Minibinder variants against bacterial peptide deformylase

This site on bacterial peptide deformylase mixes greasy and charged surfaces. Leucines lie among arginines, aspartates and exposed backbone groups, so a binder has to cover hydrophobic patches without stranding polar atoms away from water. All structures and outcomes here are computed rather than measured, with each effect taken from a comparison of how predicted interfaces score.

Target sequence: MSIRGIHLLGSPVLREAGPPVAVVDDEVRQFVADLFETMEAARGVGLAANQVGVARRIAVVDAEGERFAMINPRIVEASGKDTAGEGCLSIPEYFADVTRPERIILEALDEQGVLFRRELAGLPARAVQHEIDHLDGILFLDHLSLLKRQRLLAKWKKEHAGDPSYVQPPQTAEAESS

Starting minibinder, 67 residues: ETERHRLPDGATRAEQREVAERVLREKGLDPADFYPFLGPEETADGDRPVVEVYDGATFEPVFEFRR

Predicted starting complex, target first:
């Protein structure tokens, strides 16, 4: 297991939608272990492969007692609305309210390649939706009003102007990555 | 000031990205040199996406896409 660098806003991989995993093997299991270790080091509630520079459909969640990997995940049902704050390990110290379905049914493969189904609500549901967005190259900024997004990006640019590096060691972040 | 372009009605985020990349290529630009910020998909509340494309090197907005 190893801790991986986290790609920040501006890194091209955060806008990639990678292919599904064809075979869940020992290499995938090791990568999942790395995602969990990296997420834990950063004290996140979710982490997607794109955030560690790998465009594959793999993510991990650890939110309010729901801890699992999801490989080739998809949301097969969604209902309700909930508006709550989101942060992202790839956009540290930036938070905004995002409206999402309150309840979802998730289908995915686990680390053994076995299909599972979970009904989720609240923070776990939010975390799953946030991480699936990453796998599609979508950021929580894409859910904001144009004005809120522009203000956030202006601050980000000012704080990160001229920095060519988008990769950092994991950093502690409250409620980031969902 | 950003250069303005159109999105098709009901554009999904995948379609938003594709339209933006197509316009960049038509102008002889490499999409890899740019960074898109996608908008929401259609909602019951009638939200309309605005896609902004930033220059990857300067982090300045360059293109804007709307219905």
């Amino acid at each position: 297991m190893s801790i991986r660098g986290i790609h920040l806003l501006g890194s091209p991989v955060l806008r990639e939608a990678g292919p599904p995993v064809a075979v869940v093997d020992d290499e995938v299991r090791q990568f999942v272990a790395d995602l969990f270790e990296t997420m834990e080091a950063a004290r996140g509630v979710g982490l997607a492969a794109n955030q560690v520079g790998v465009a594959r459909r793999i993510a991990v969640v650890d939110a309010e007692g729901e801890r699992f990997a999801m490989i080739n995940p998809r949301i097969v049902e969604a209902s309700g609305k909930d508006t709550a704050g989101e942060g992202c390990l790839s956009i540290p110290e930036y938070f905004a309210d995002v409206t999402r379905p309150e309840r979802i049914i998730l289908e995915a493969l686990d680390e053994q390649g076995v299909l599972f189904r979970r009904e989720l609500a609240g923070l776990p549901a939010r975390a799953v939706q946030h991480e699936i967005d990453h796998l599609d190259g979508i950021l929580f900024l894409d859910h904001l009003s144009l004005l809120k997004r522009q203000r956030l990006l202006a601050k980000w640019k000012k704080e990160h102007a001229g920095d060519p590096s988008y990769v950092q060691p994991p950093q502690t972040a409250e409620a980031e990555s969902s | 000031e950003t250069e303005r372009h159109r999105l098709p009605d009901g554009a999904t985020r995948a379609e938003q990205r594709e339209v933006a990349e197509r316009v960049l290529r038509e102008k002889g630009l490499d999409p890899a040199d740019f960074y898109p910020f996608l908008g929401p998909e259609e909602t019951a509340d009638g939200d309309r996406p605005v896609v902004e494309v930033y220059d990857g090197a300067t982090f300045e907005p360059v293109f804007e896409f709307r219905r």

Trial 1. Y35F and E52Y are made on the starting design. Binder Tyr35 lies against target Leu9, Gly10, Ser11 and Arg15, hydrogen bonding to the backbone there, while binder Glu52 forms a salt bridge with target Arg149. The variant scores below the start. Its placement is uncertain, and although both replacements alter polar contacts, neither can be singled out.

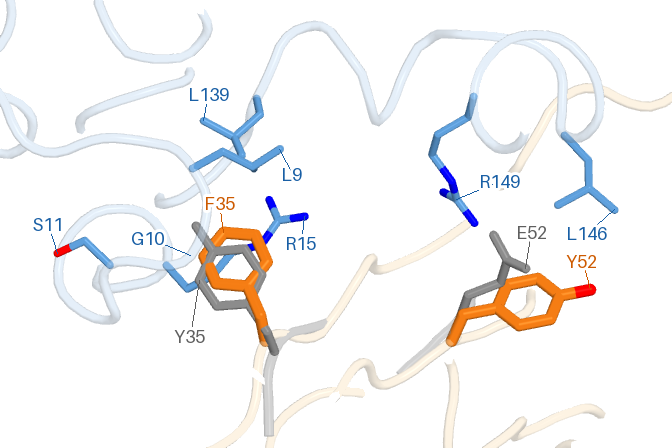
Y35F and E52Y near target Gly10, Ser11, Arg15 and Arg149, with old side chains gray, new ones orange and target residues blue. In every panel, a dashed line is a polar contact in that particular model; the description keeps to bonds found in a majority of the models.

Trial 2. F37A and Y54W change two aromatic residues on the binder's strands. Phe37 nestles among target Leu9, Leu141, Arg149 and Leu153, and Tyr54 also meets Leu153. The pair is predicted to destabilize the complex greatly. No reliable arrangement emerges. Alanine plausibly leaves the leucine patch uncovered, though tryptophan's bulk may contribute.

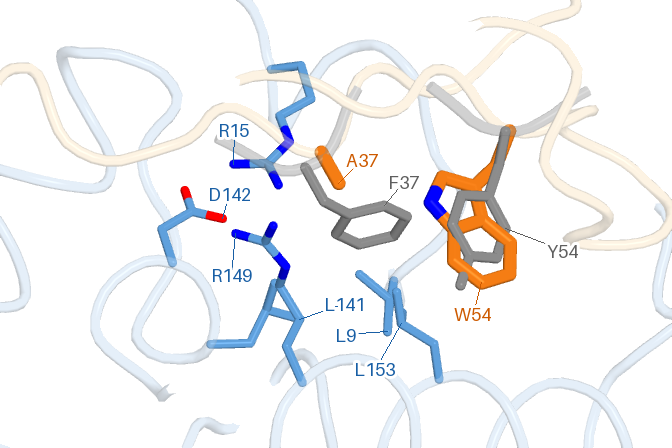
F37A and Y54W with target Leu9, Leu141, Arg149 and Leu153.

Trial 3. R13Y, Y35L and V50E are combined. Arg13, in the binder's helix, touches target Ile138 and hydrogen bonds to Asp142 and His143. Binder Tyr35 covers the target's Gly10 loop, and Val50 rests on target Leu146. This design scores far below the start. Its contacts cannot be read with confidence, but a charge beside a leucine is one possible cost.

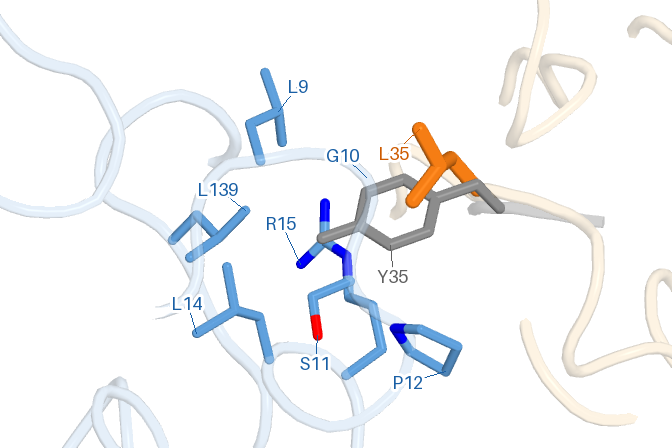
Y35L beside target Leu9, Gly10, Ser11 and Arg15.

Trial 4. P40K replaces a loop proline that grazes target Asp142, and E60W replaces the salt bridge partner of target Lys157. A large destabilization is predicted. The binder has no dependable position, and either the missing charge pair or a looser loop could be responsible.

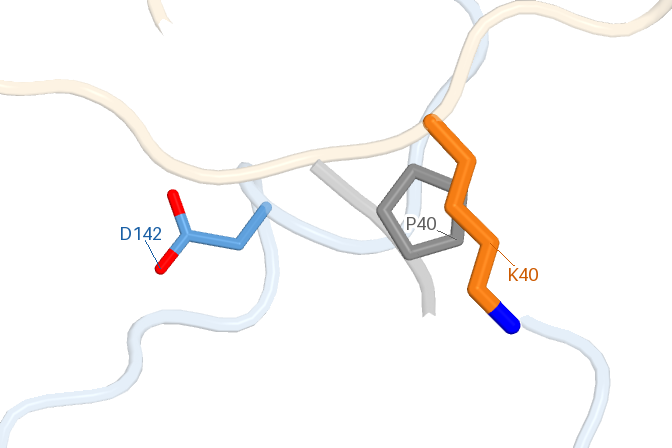
P40K near target Asp142.

Trial 5. P40E, V50I and E52Q come together. Binder Pro40 skims target Asp142, Val50 meets target Leu146, and Glu52 contacts target Leu146, Arg149 and Gln150. The result scores below the start. With the docking uncertain, the contacts offer no explanation.

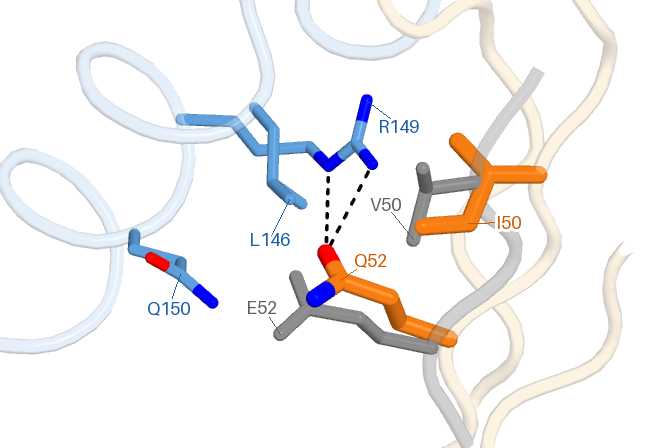
E52Q and V50I with target Leu146, Arg149 and Gln150.

Trial 6. The replacements are P36R, V50M and G56T. Binder Pro36 holds target Arg15 through packing and a backbone hydrogen bond, Val50 touches target Leu146, and Gly56 brushes target Tyr166. The variant scores far below the start. It cannot be placed reliably, so repulsion between the new arginine and target Arg15 is only a guess.

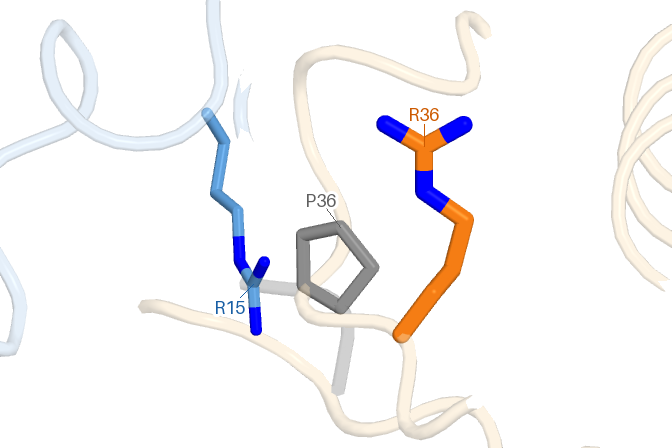
P36R beside target Arg15.

Trial 7. L38S, E52A and E60L alter three contacts with charged residues. Binder Leu38 lies on target Asp142, its backbone bonding to Asp142 and Arg149, while binder Glu52 and Glu60 pair with target Arg149 and Lys157. The set is predicted to destabilize the complex severely. No clear geometry results, perhaps because loop packing and salt bridges are removed at once.

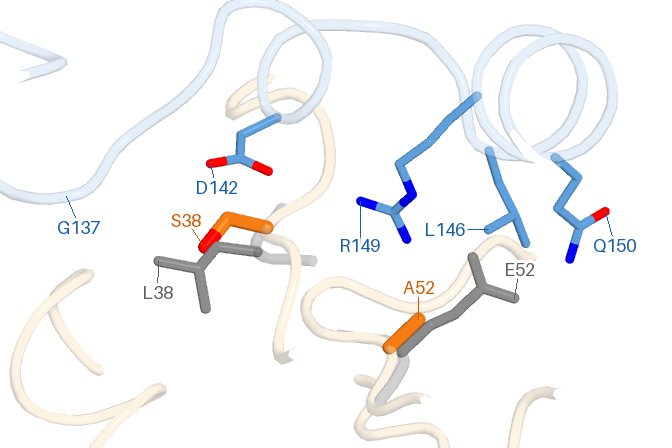
L38S and E52A laid onto the earlier design's pose, near target Asp142, Leu146 and Arg149.

Trial 8. R13Y, L38Y and G56L change the helix and two loops. Binder Arg13 contacts target Ile138, Asp142 and His143, Leu38 sits on target Asp142, and Gly56 just reaches target Tyr166. This variant scores far above the start and becomes the best design so far, carrying all three replacements forward. Tyr38 keeps the backbone bonds and adds packing against target Arg15. Tyr13 retains target Ile138, and Leu56 makes only glancing contact. Binder Pro40 and Glu41 also engage target Leu146. An aromatic ring against arginine may explain the gain, but no replacement is isolated.

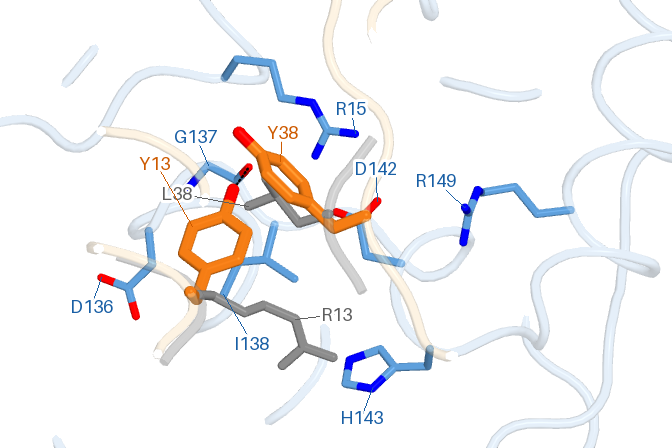
L38Y and R13Y with target Arg15, Ile138, Asp142 and His143.

Trial 9. R17Q, Y35S and E52D shorten three side chains. Binder Arg17 bonds to the backbone of target Asp136, Tyr35 covers the target's Gly10 loop, and Glu52 pairs with target Arg149. The variant scores about level with the best design so far and is not kept. Gln17 preserves the backbone bond, Ser35 bonds to target Arg15, and Asp52 scarcely reaches the target. New contacts from binder Leu56 to target Tyr166 and binder Phe59 to target Leu9 may offset the losses.

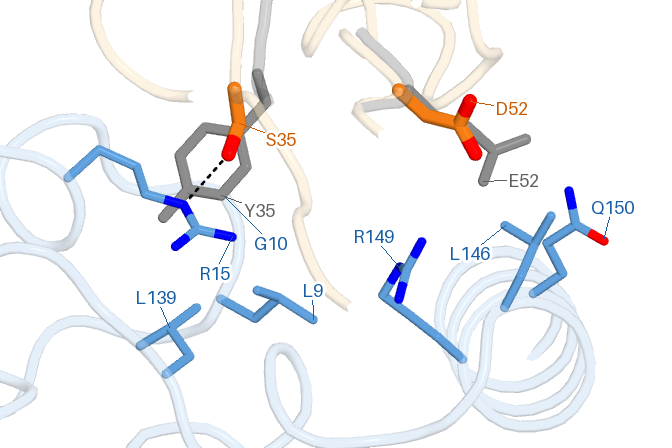
Y35S and E52D with target Gly10, Arg15, Leu146 and Arg149.

Trial 10. P40A, E52M and E60D are tried together. Binder Pro40 now rests on target Leu144 and Ser145 and shares a backbone hydrogen bond with Leu146. The two glutamates pair with target Arg149 and Lys157. The predicted destabilization is large. Asp60 keeps its salt bridge, but Ala40 and Met52 make little contact, and binder Glu41 leaves target Leu146. A weaker hold around that leucine is a likely cause.

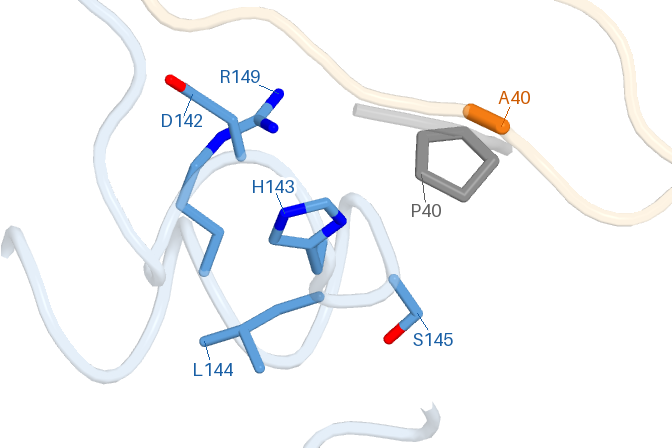
P40A near target His143, Leu144 and Ser145.

Trial 11. F37W enlarges the ring among target Leu9, Leu141 and Leu153, and Y38F removes the hydroxyl from the ring against target Arg15 and Asp142. The pair scores far below the best design so far. The binding mode is unresolved, leaving both crowding and the missing hydroxyl as candidates.

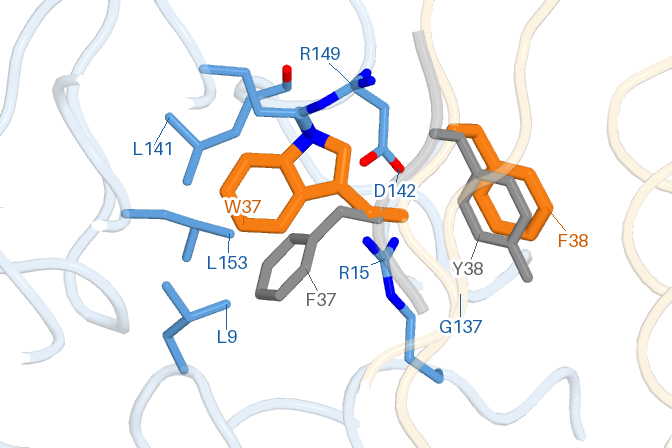
F37W and Y38F with target Leu9, Arg15, Leu141 and Asp142.

Trial 12. F37Y, Y38S and P40V alter the binder stretch that covers the target's leucine patch, Arg15 and Leu144, respectively. Together they are predicted to destabilize the complex strongly. No trustworthy contacts emerge. A hydroxyl among leucines could be costly, as could losing the neighbouring ring.

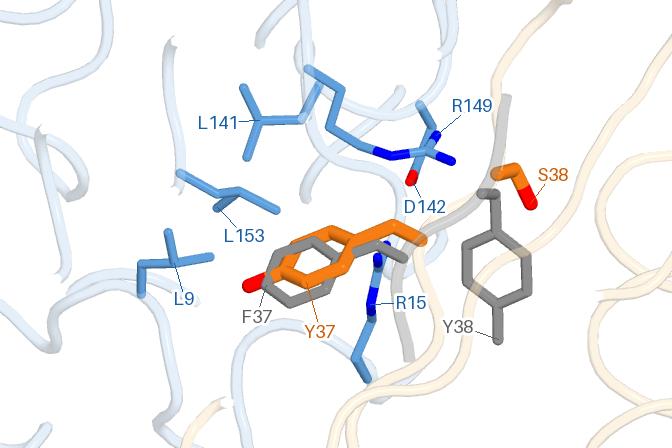
F37Y and Y38S with target Arg15, Leu141, Asp142 and Leu153.

Trial 13. E41W and E52Q remove two negative charges. Both binder glutamates touch target Leu146, and Glu52 also bonds to target Arg149 and Gln150. The pair is predicted to stabilize the complex, and both replacements join the best design so far. Gln52 hydrogen bonds to target Arg149, while Trp41 finds no lasting partner. Binder Tyr13 gains packing on target Asp142 and His143, and binder Pro40 meets His143 but loses its backbone bond to Leu146. The benefit may therefore be indirect, through a shift in how the binder sits.

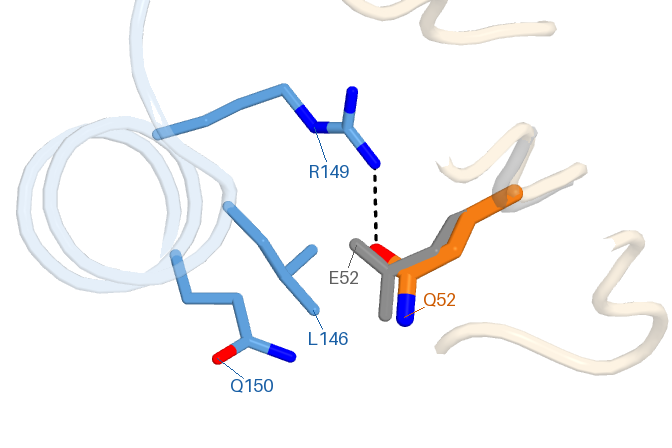
E52Q with target Leu146, Arg149 and Gln150.

Trial 14. P36E replaces the proline against target Arg15, and F59Y adds a hydroxyl to the ring on target Leu153, Trp156 and Lys157. The variant scores far below the best design so far. Its orientation is doubtful. Lost proline rigidity or a poorly accommodated hydroxyl might account for this.

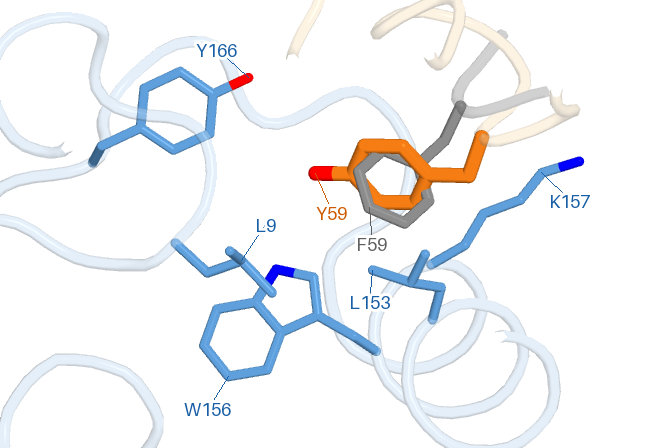
F59Y with target Leu153, Trp156 and Lys157.

Trial 15. L56I, E60R and R66W are combined. Binder Leu56 lightly touches target Gly10 and Tyr166, Glu60 pairs with target Lys157, and Arg66 grazes target Leu146. Strong destabilization is predicted. There is no firm placement, but turning a salt bridge into a pair of like charges is a plausible penalty.

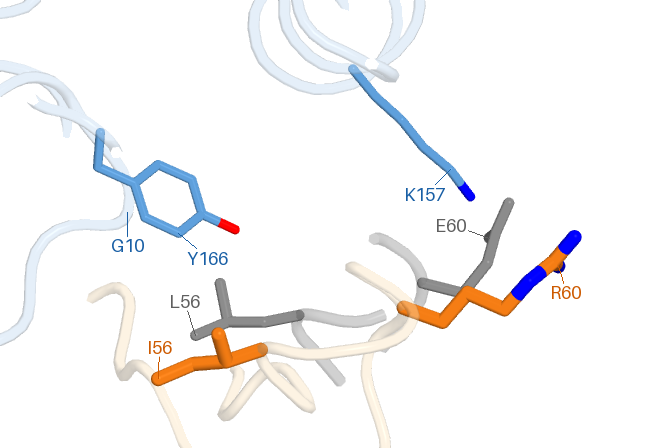
L56I and E60R near target Gly10, Lys157 and Tyr166.

Trial 16. Y38Q replaces the ring lying on target Arg15, Ile138 and Asp142, and E60Y replaces the carboxylate facing target Lys157. This design scores far below the best design so far. Its contacts are uncertain, and lost packing, lost charge pairing or both could be involved.

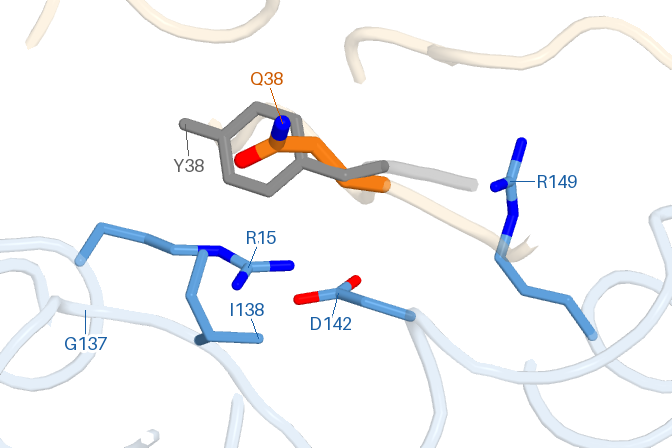
Y38Q laid onto the earlier design's pose, near target Arg15, Ile138 and Asp142.

Trial 17. Y13H and F59S shrink two aromatic residues. Binder Tyr13 covers target Ile138, Asp142 and His143, while Phe59 covers target Leu153, Trp156 and Lys157. The complex is predicted to be much less stable. No convincing fit is found, possibly because the smaller side chains bury too little surface.

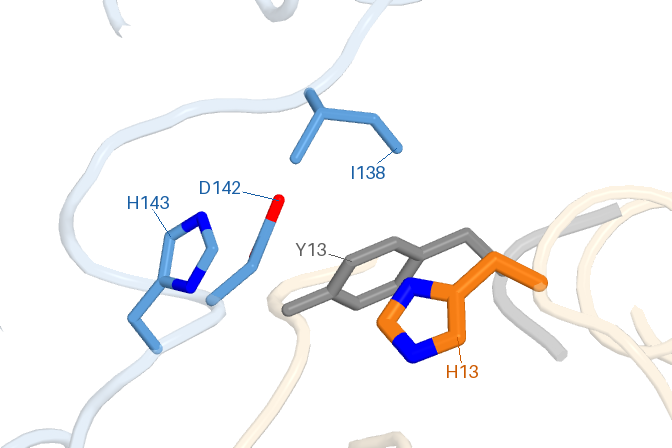
Y13H laid onto the earlier design's pose, near target Ile138, Asp142 and His143.

Trial 18. R17H changes the helix residue that bonds to the backbone of target Asp136, and F37W changes the ring on the target's leucine patch. The pair scores far below the best design so far. The binder's position is again unclear. Since both variants containing Trp37 fare poorly, crowding is a reasonable inference, though neither isolates it.

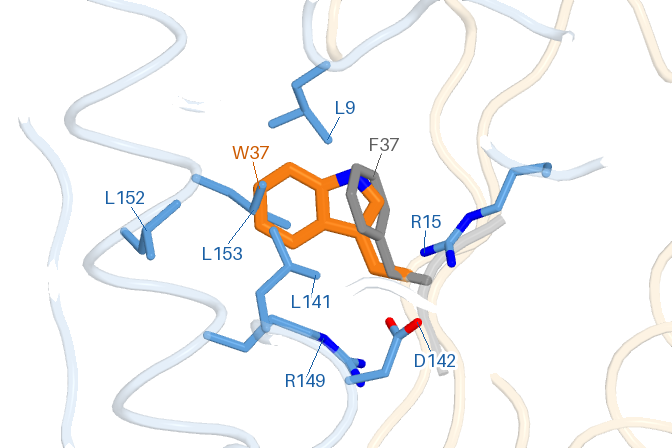
F37W laid onto the earlier design's pose, among target Leu9, Leu141, Arg149 and Leu153.

The best design overall comes from trial 13. It carries R13Y, L38Y, E41W, E52Q and G56L, scores far above the start, and has a confidently predicted interface.

Final sequence: ETERHRLPDGATYAEQREVAERVLREKGLDPADFYPFYGPWETADGDRPVVQVYDLATFEPVFEFRR

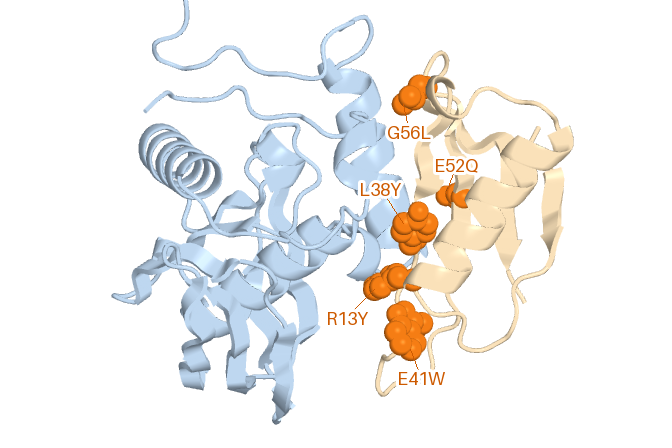
The whole final complex, with the target pale blue, the binder pale orange and side chains that differ from the start as orange spheres.

The predictions favor an interface centred on binder positions 36 to 38. Pro36 meets target Arg15, Phe37 covers the leucine patch, and Tyr38 spreads over target Arg15, Ile138 and Asp142, with backbone hydrogen bonds securing the stretch. Around it they favor more rings: Tyr13 on target Ile138, Pro40 on target His143 and Leu144, and Tyr54 and Phe59 on target Leu153. Binder Val50 covers target Leu146, and an acidic residue at binder position 60 suits target Lys157.

Binder position 52 needs no salt bridge, since glutamine serves alongside Trp41, and positions 17 and 35 accept smaller polar residues in one combination. The predictions disfavor designs that resize Phe37, put smaller polar residues at 38 or 59, replace either interface proline, or remove the negative charge at 60. Every trial changes several residues, so each of these preferences is inferred from combinations.